Nanobody variants against a MIP18 family-like domain-containing protein

The target is a MIP18 family-like domain-containing protein: MIEELSEENVRKILSVVKHPAIDRSLLDLGILKKITVEESRVIITLALPFSGIPKQIEDYLAHSVREPIKNLGYEVEVKTTVMNQEELQKFLAMEKEAWGI

The starting nanobody, numbered sequentially along its chain: EVQLVESGGRLVRTGGSLRLSCAASGFTFGSGYMGWFRQAPGKEREVVAAISSRGDFTWHADSVKGRFTISRDNAKNTVYLQMNSLKPEDTAVYYCAAARYYSLDAEGWDYWGQGTQVTVSS

A model of the two together, with the target as the first chain:
Amino acid sequence: MIEELSEENVRKILSVVKHPAIDRSLLDLGILKKITVEESRVIITLALPFSGIPKQIEDYLAHSVREPIKNLGYEVEVKTTVMNQEELQKFLAMEKEAWGI
Amino acid sequence: EVQLVESGGRLVRTGGSLRLSCAASGFTFGSGYMGWFRQAPGKEREVVAAISSRGDFTWHADSVKGRFTISRDNAKNTVYLQMNSLKPEDTAVYYCAAARYYSLDAEGWDYWGQGTQVTVSS
């Protein structure tokens, strides 16, 4: 990639990435929390709804946001944190809506 | 009412193949996780494979990796377990399960079928 990548461009690229088990994007669910672009390196912070999310799911989510940006030729670091109460309430409401109950 | 009905279990020879089906009803099949568990005589129920509602995420236990494949057909509300290269140690009652959240432990799964017997002869 010869053009400089911006935080806004990364967010747009990742906006179509959906959760494996919820018919909503990671951005809409609040899981895609923060994006920082430093030179040729992108740092993506995922906010998880619970501590103790199975490692397999955490790894899957990290891979799903890393690969689109890595394929553009940038180094990607994925960090994880746990949602605060406000973030969690929004996530649960959206999850419930998507579940159809 | 959520219902999960397994089918396809039978007696097969070592090295044979078998496909299990799990028909689901009573909920939106497009959210959450489905999985296959098994329980051999005298043993605890163990997870065999899991698949997300979109099918993007799949997981298989090491003991069956490369031999068993979980898949789904959301138009038919059905999850499958293709079982190849069967061994006598695969003999068990196989259960279909559904959960909102992924777990490797049986306790984390909300809905269960009644099971289908798979017997692998020497």

All structures and binding outcomes here come from computation, and none has been measured.

Does binding survive the nanobody mutation p.Tyr33Phe intact?

Result: No, it is predicted to weaken. In the starting design, our first template, Tyr33 of CDR1 rests against the target's Ala21 and Ile57. Phenylalanine lacks only the hydroxyl, yet the mutant cannot be placed reliably on the target. The hydroxyl seems to matter, though the contacts do not show why.

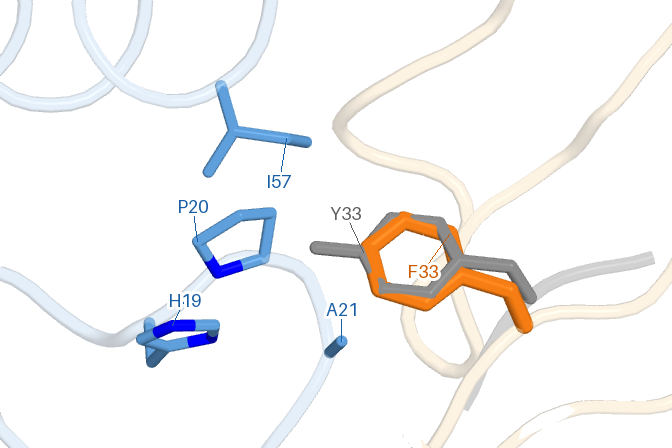
The p.Tyr33Phe site, with the old side chain gray, the new one orange, and target His19, Pro20, Ala21 and Ile57 blue. Only one of the repeated predictions is pictured each time, with dashes for its possible hydrogen bonds; a bond that most other predictions lack is treated as absent in the text.

Do p.Ser31Gln, p.Ser53Leu and p.Arg54Trp together improve the fit to the target?

Result: No, predicted binding worsens. The template's Ser31 (CDR1), Ser53 and Arg54 (CDR2) hydrogen-bond to the target backbone at Ala98, Ala21 and His19, respectively. The replacements may disrupt these bonds, but the mutant's pose is uncertain and the blame cannot be divided.

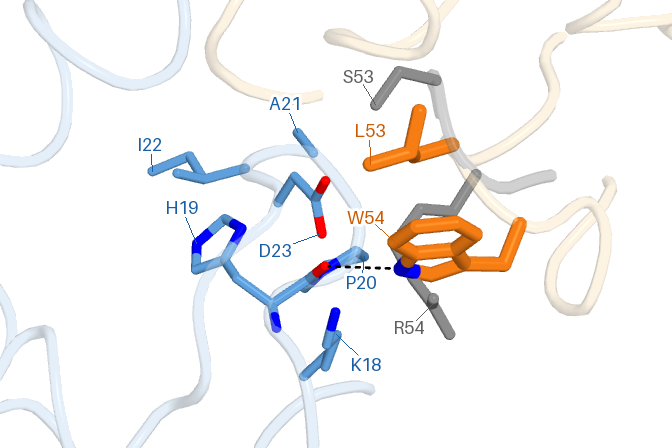
Mutations p.Arg54Trp and p.Ser53Leu beside target residues Lys18 to Asp23.

Does p.Gly32Phe weaken the interaction with the target?

Result: Yes, the modelled interaction is far weaker, with no dependable pose. Gly32 in CDR1 makes a main-chain hydrogen bond with target Ala21, and such a close approach probably leaves no room for a ring.

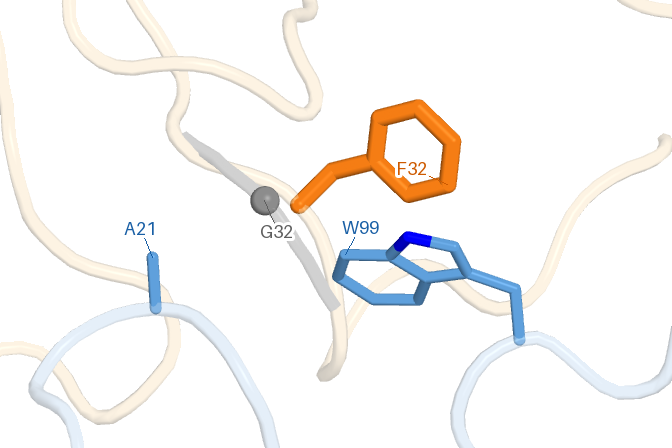
Mutation p.Gly32Phe with target Ala21 and Trp99.

Is the p.Ser52Glu mutant a poorer binder than the template?

Result: Yes, it is predicted to be much poorer. Ser52 in CDR2 sits against target Pro20 and Ala21 and hydrogen-bonds to the Pro20 backbone. The mutant's placement is unreliable, but a longer, charged side chain plausibly fits badly against this loop.

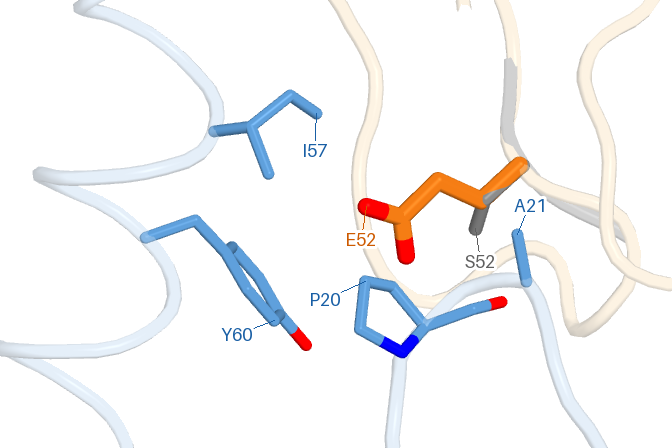
The p.Ser52Glu mutant laid onto the template's pose, with target Pro20, Ala21, Ile57 and Tyr60.

What does p.Ser52Tyr do to affinity for the target?

Result: It reduces predicted affinity and leaves the binding mode unclear. Tyrosine retains a hydroxyl, but at the far end of a ring, where it is unlikely to replace serine's bond to target Pro20.

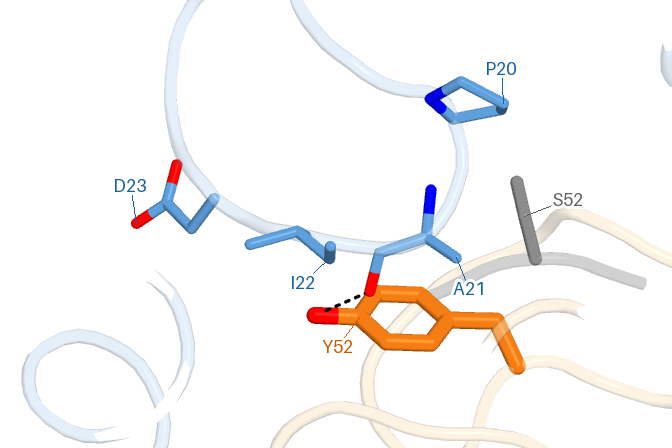
Mutation p.Ser52Tyr beside target residues Pro20 to Asp23.

Does binding survive p.Ser52Gln intact?

Result: No, computed binding weakens sharply, and no convincing pose emerges. Glutamine is about the size of glutamate but neutral, so charge alone is unlikely to explain the trouble beside target Pro20.

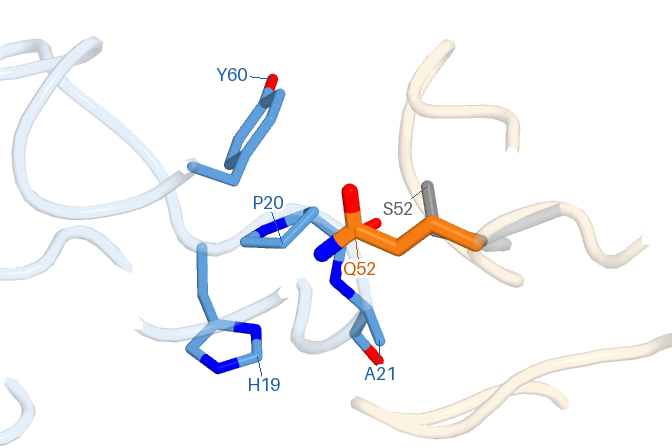
The p.Ser52Gln mutant laid onto the template's pose, with target His19, Pro20, Ala21 and Tyr60.

Does p.Ser31Gln alone improve complementarity at the interface?

Result: No, predicted binding worsens. The template's Ser31 bonds to the backbone of target Ala98 and leans on Trp99. Glutamine may be too long to make that bond, though the mutant's structure is too uncertain to tell.

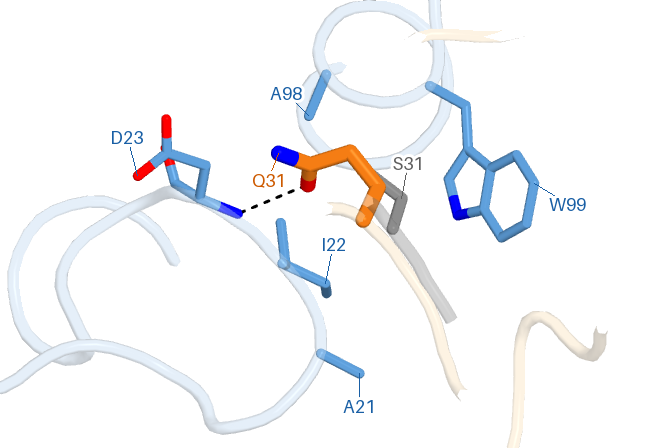
Mutation p.Ser31Gln with target Ala21, Ile22, Asp23, Ala98 and Trp99.

Does p.Ser52Val weaken the interaction?

Result: Yes, the predicted interaction weakens, again without a trustworthy pose. Valine is small but branched, and has no hydroxyl to offer target Pro20. Crowding could contribute to all these losses at position 52, although size alone cannot order them: tyrosine costs less than glutamine.

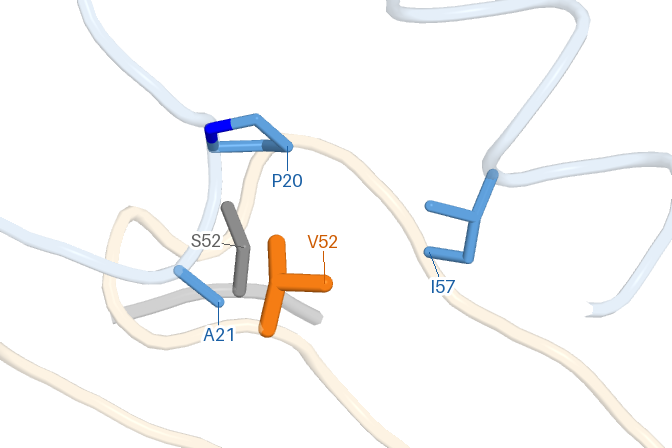
Mutation p.Ser52Val with target Pro20, Ala21 and Ile57.

Is the p.Tyr101Arg mutant a poorer binder than the template?

Result: No, it is predicted to bind far better, and it becomes the template. Tyr101 in CDR3 lies against target Phe50 and Glu95, hydrogen-bonding to the latter. Arginine keeps that packing and forms a salt bridge with Glu95. The charge pairing apparently outweighs the loss of CDR2 hydrogen bonds to target His19 and Ala21.

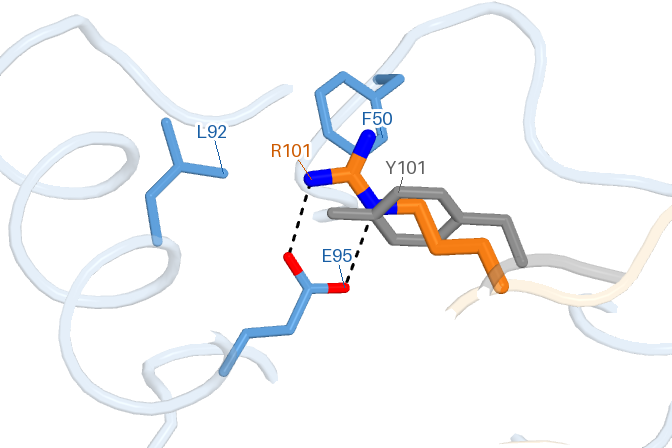
Mutation p.Tyr101Arg with target Phe50, Leu92 and Glu95.

What do p.Ser31Leu, p.Tyr33Phe and p.Arg100Asn together do to affinity?

Result: They greatly reduce predicted affinity. Leu31 loses serine's hold on target Ala98 and Trp99, while Phe33 still meets Ala21 and Ile57. In CDR3, Asn100 keeps contact with target Trp99 but gives up arginine's salt bridge to Glu95. The nanobody's Gly32 also loses its backbone bond. No single mutation can be assigned the whole drop.

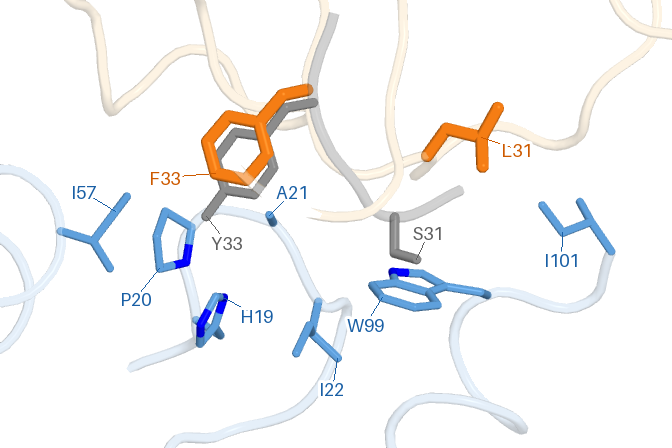
Mutations p.Tyr33Phe and p.Ser31Leu with target residues including Ala21, Ile57 and Trp99.

Does p.Leu104Asn improve complementarity at the interface?

Result: Yes, modelled binding improves, and this mutant is the new template. Leu104 in CDR3 only grazes target Gln56, whereas asparagine hydrogen-bonds to it, and the nanobody's Tyr102 gains a bond to the same residue. An amide seems to suit this polar partner better than a hydrocarbon does.

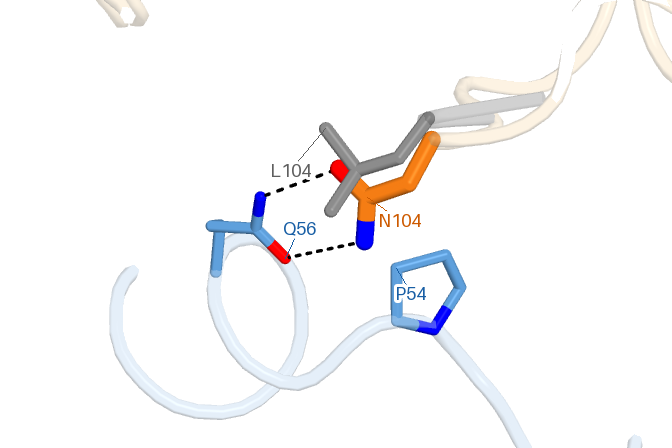
Mutation p.Leu104Asn with target Pro54 and Gln56.

Do p.Ser31Ile, p.Ser52Gly and p.Arg54Asn together weaken the interaction?

Result: No, the predicted interaction is essentially unaffected, and the template stays. Ile31 packs against target Ala98 and Trp99 without serine's hydrogen bond, and Gly52 only brushes Pro20. Asn54 leaves target Lys18 and bonds to Tyr60 and the Pro20 backbone. The nanobody's Ser53 also gains a bond to Pro20, while its Arg100 and Arg101 lose packing on target Glu95. Gains and losses may cancel.

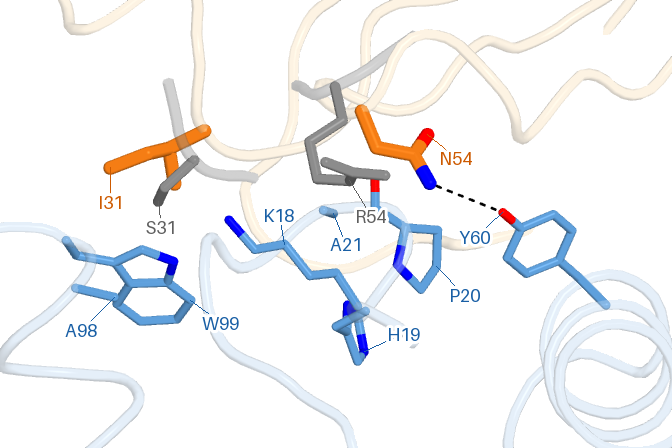
Mutations p.Arg54Asn and p.Ser31Ile with target residues including Lys18, Pro20, Tyr60, Ala98 and Trp99.

Is the p.Arg101Leu mutant a poorer binder than the template?

Result: Yes, it is expected to be far poorer. Leucine loses the salt bridge to target Glu95 and the packing on Phe50, and hardly reaches Glu95 at all. A short hydrophobic side chain appears to be no substitute for arginine's length and charge.

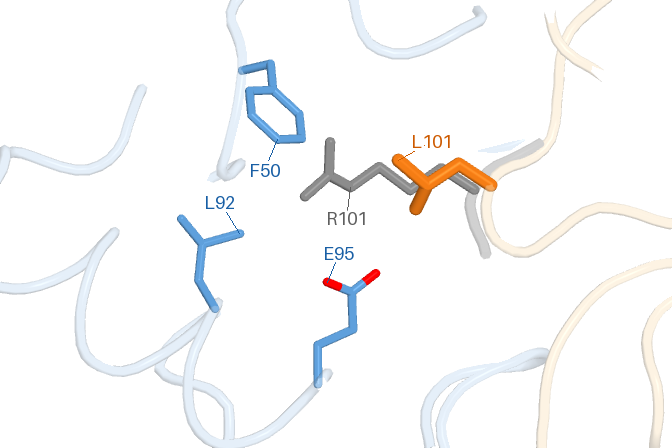
Mutation p.Arg101Leu with target Phe50, Leu92 and Glu95.

What does p.Gly32Gln do to affinity?

Result: It lowers computed affinity steeply. Glutamine finds no lasting partner, and the backbone bond to target Ala21 disappears. So do the bond from nanobody Ser31 to target Ala98 and CDR3's packing on Glu95. As with phenylalanine, a side chain here probably pushes CDR1 out of place.

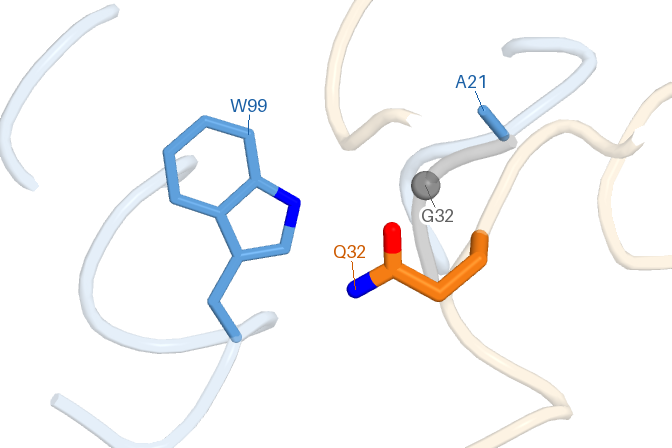
Mutation p.Gly32Gln with target Ala21 and Trp99.

Does binding survive the combination of p.Ser52Gly, p.Arg100Lys and p.Ser103Phe?

Result: Yes, it is predicted to improve, and all three mutations enter the template. Gly52 gives up serine's bond to target Pro20, but the nanobody's Tyr33 now packs on that proline and its Ser53 bonds to it through the main chain. Lys100 stays against target Glu95 and Trp99 without arginine's salt bridge. In CDR3, Ser103 skims target Pro54, while Phe103 makes no stable contact. Glycine may let its neighbours settle closer, but no mutant isolates its effect.

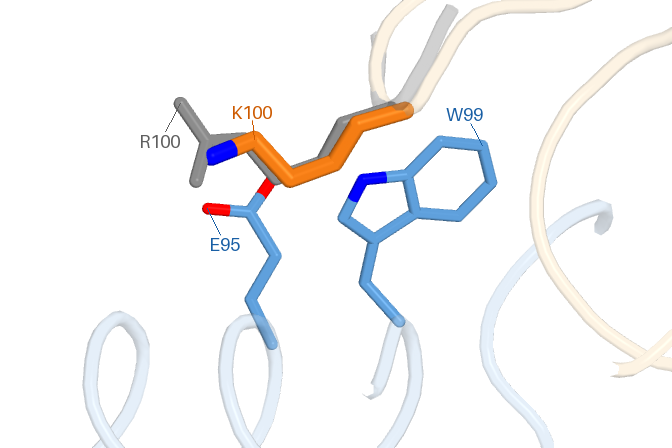
Mutation p.Arg100Lys with target Glu95 and Trp99.

Does p.Tyr102Trp improve the fit to the target?

Result: No, predicted binding worsens. Tryptophan at this CDR3 position covers the same target residues, Pro54, Gln56 and Ile57, but loses tyrosine's hydrogen bond to Gln56. The nanobody's Tyr33 also slips off target Pro20. The larger ring apparently cannot repay those losses.

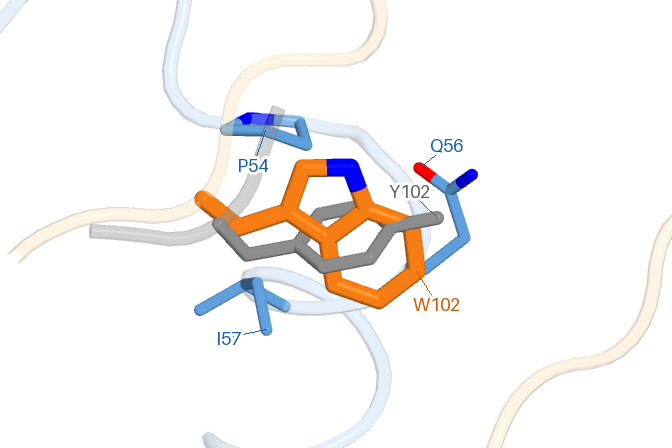
Mutation p.Tyr102Trp with target Pro54, Gln56 and Ile57.

Does p.Arg101Lys weaken the interaction?

Result: Yes, the modelled interaction weakens. Lysine keeps the salt bridge with target Glu95 but no longer lies against Phe50. Charge therefore seems to be only part of the job, with arginine's longer side chain and flat guanidinium group supplying the packing.

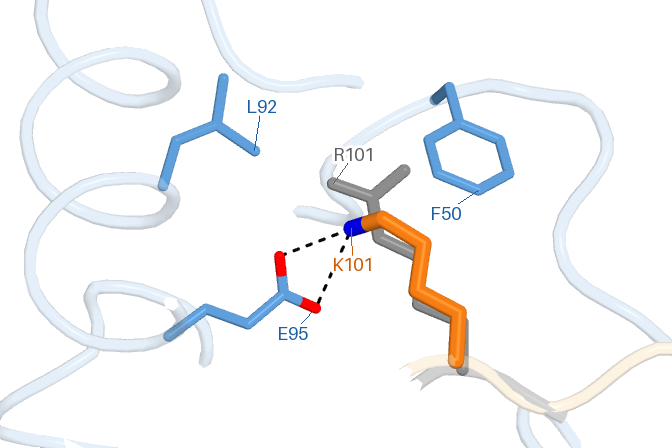
Mutation p.Arg101Lys with target Phe50, Leu92 and Glu95.

The best-ranked design carries p.Ser52Gly, p.Arg100Lys, p.Tyr101Arg, p.Ser103Phe and p.Leu104Asn. Its interface is modelled with confidence, and it is predicted to bind far better than the starting nanobody.

Its sequence is: EVQLVESGGRLVRTGGSLRLSCAASGFTFGSGYMGWFRQAPGKEREVVAAIGSRGDFTWHADSVKGRFTISRDNAKNTVYLQMNSLKPEDTAVYYCAAAKRYFNDAEGWDYWGQGTQVTVSS

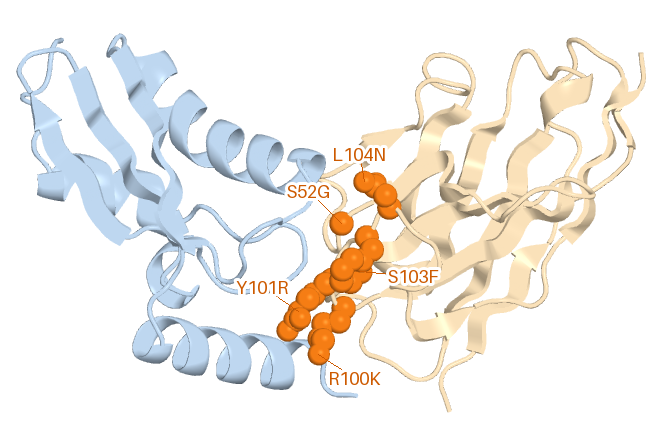
The whole final complex, with the target pale blue, the nanobody pale orange, and side chains that differ from the start as orange spheres.

So what does this target want from a binder? In CDR3, the predictions favor arginine at position 101, where it both pairs with target Glu95 and packs on Phe50. Lysine does less well, and tyrosine and leucine much less well. They also favor hydrogen-bonding partners for target Gln56, supplied by the nanobody's Tyr102 and Asn104, over tryptophan and leucine at those respective positions.

Against the target's loop at Pro20 and Ala21, the predictions favor a close backbone approach: glycine at nanobody position 32, tyrosine at 33, and serine or glycine at 52. Serine at 31 suits the backbone of target Ala98, although isoleucine is tolerated in one combination. The nanobody's Gly52, Lys100 and Phe103 are favored only as a group. The changes to avoid are large side chains at 32, anything bigger than serine at 52, glutamine at 31, and removing the hydroxyl at 33 or the positive charge at 101.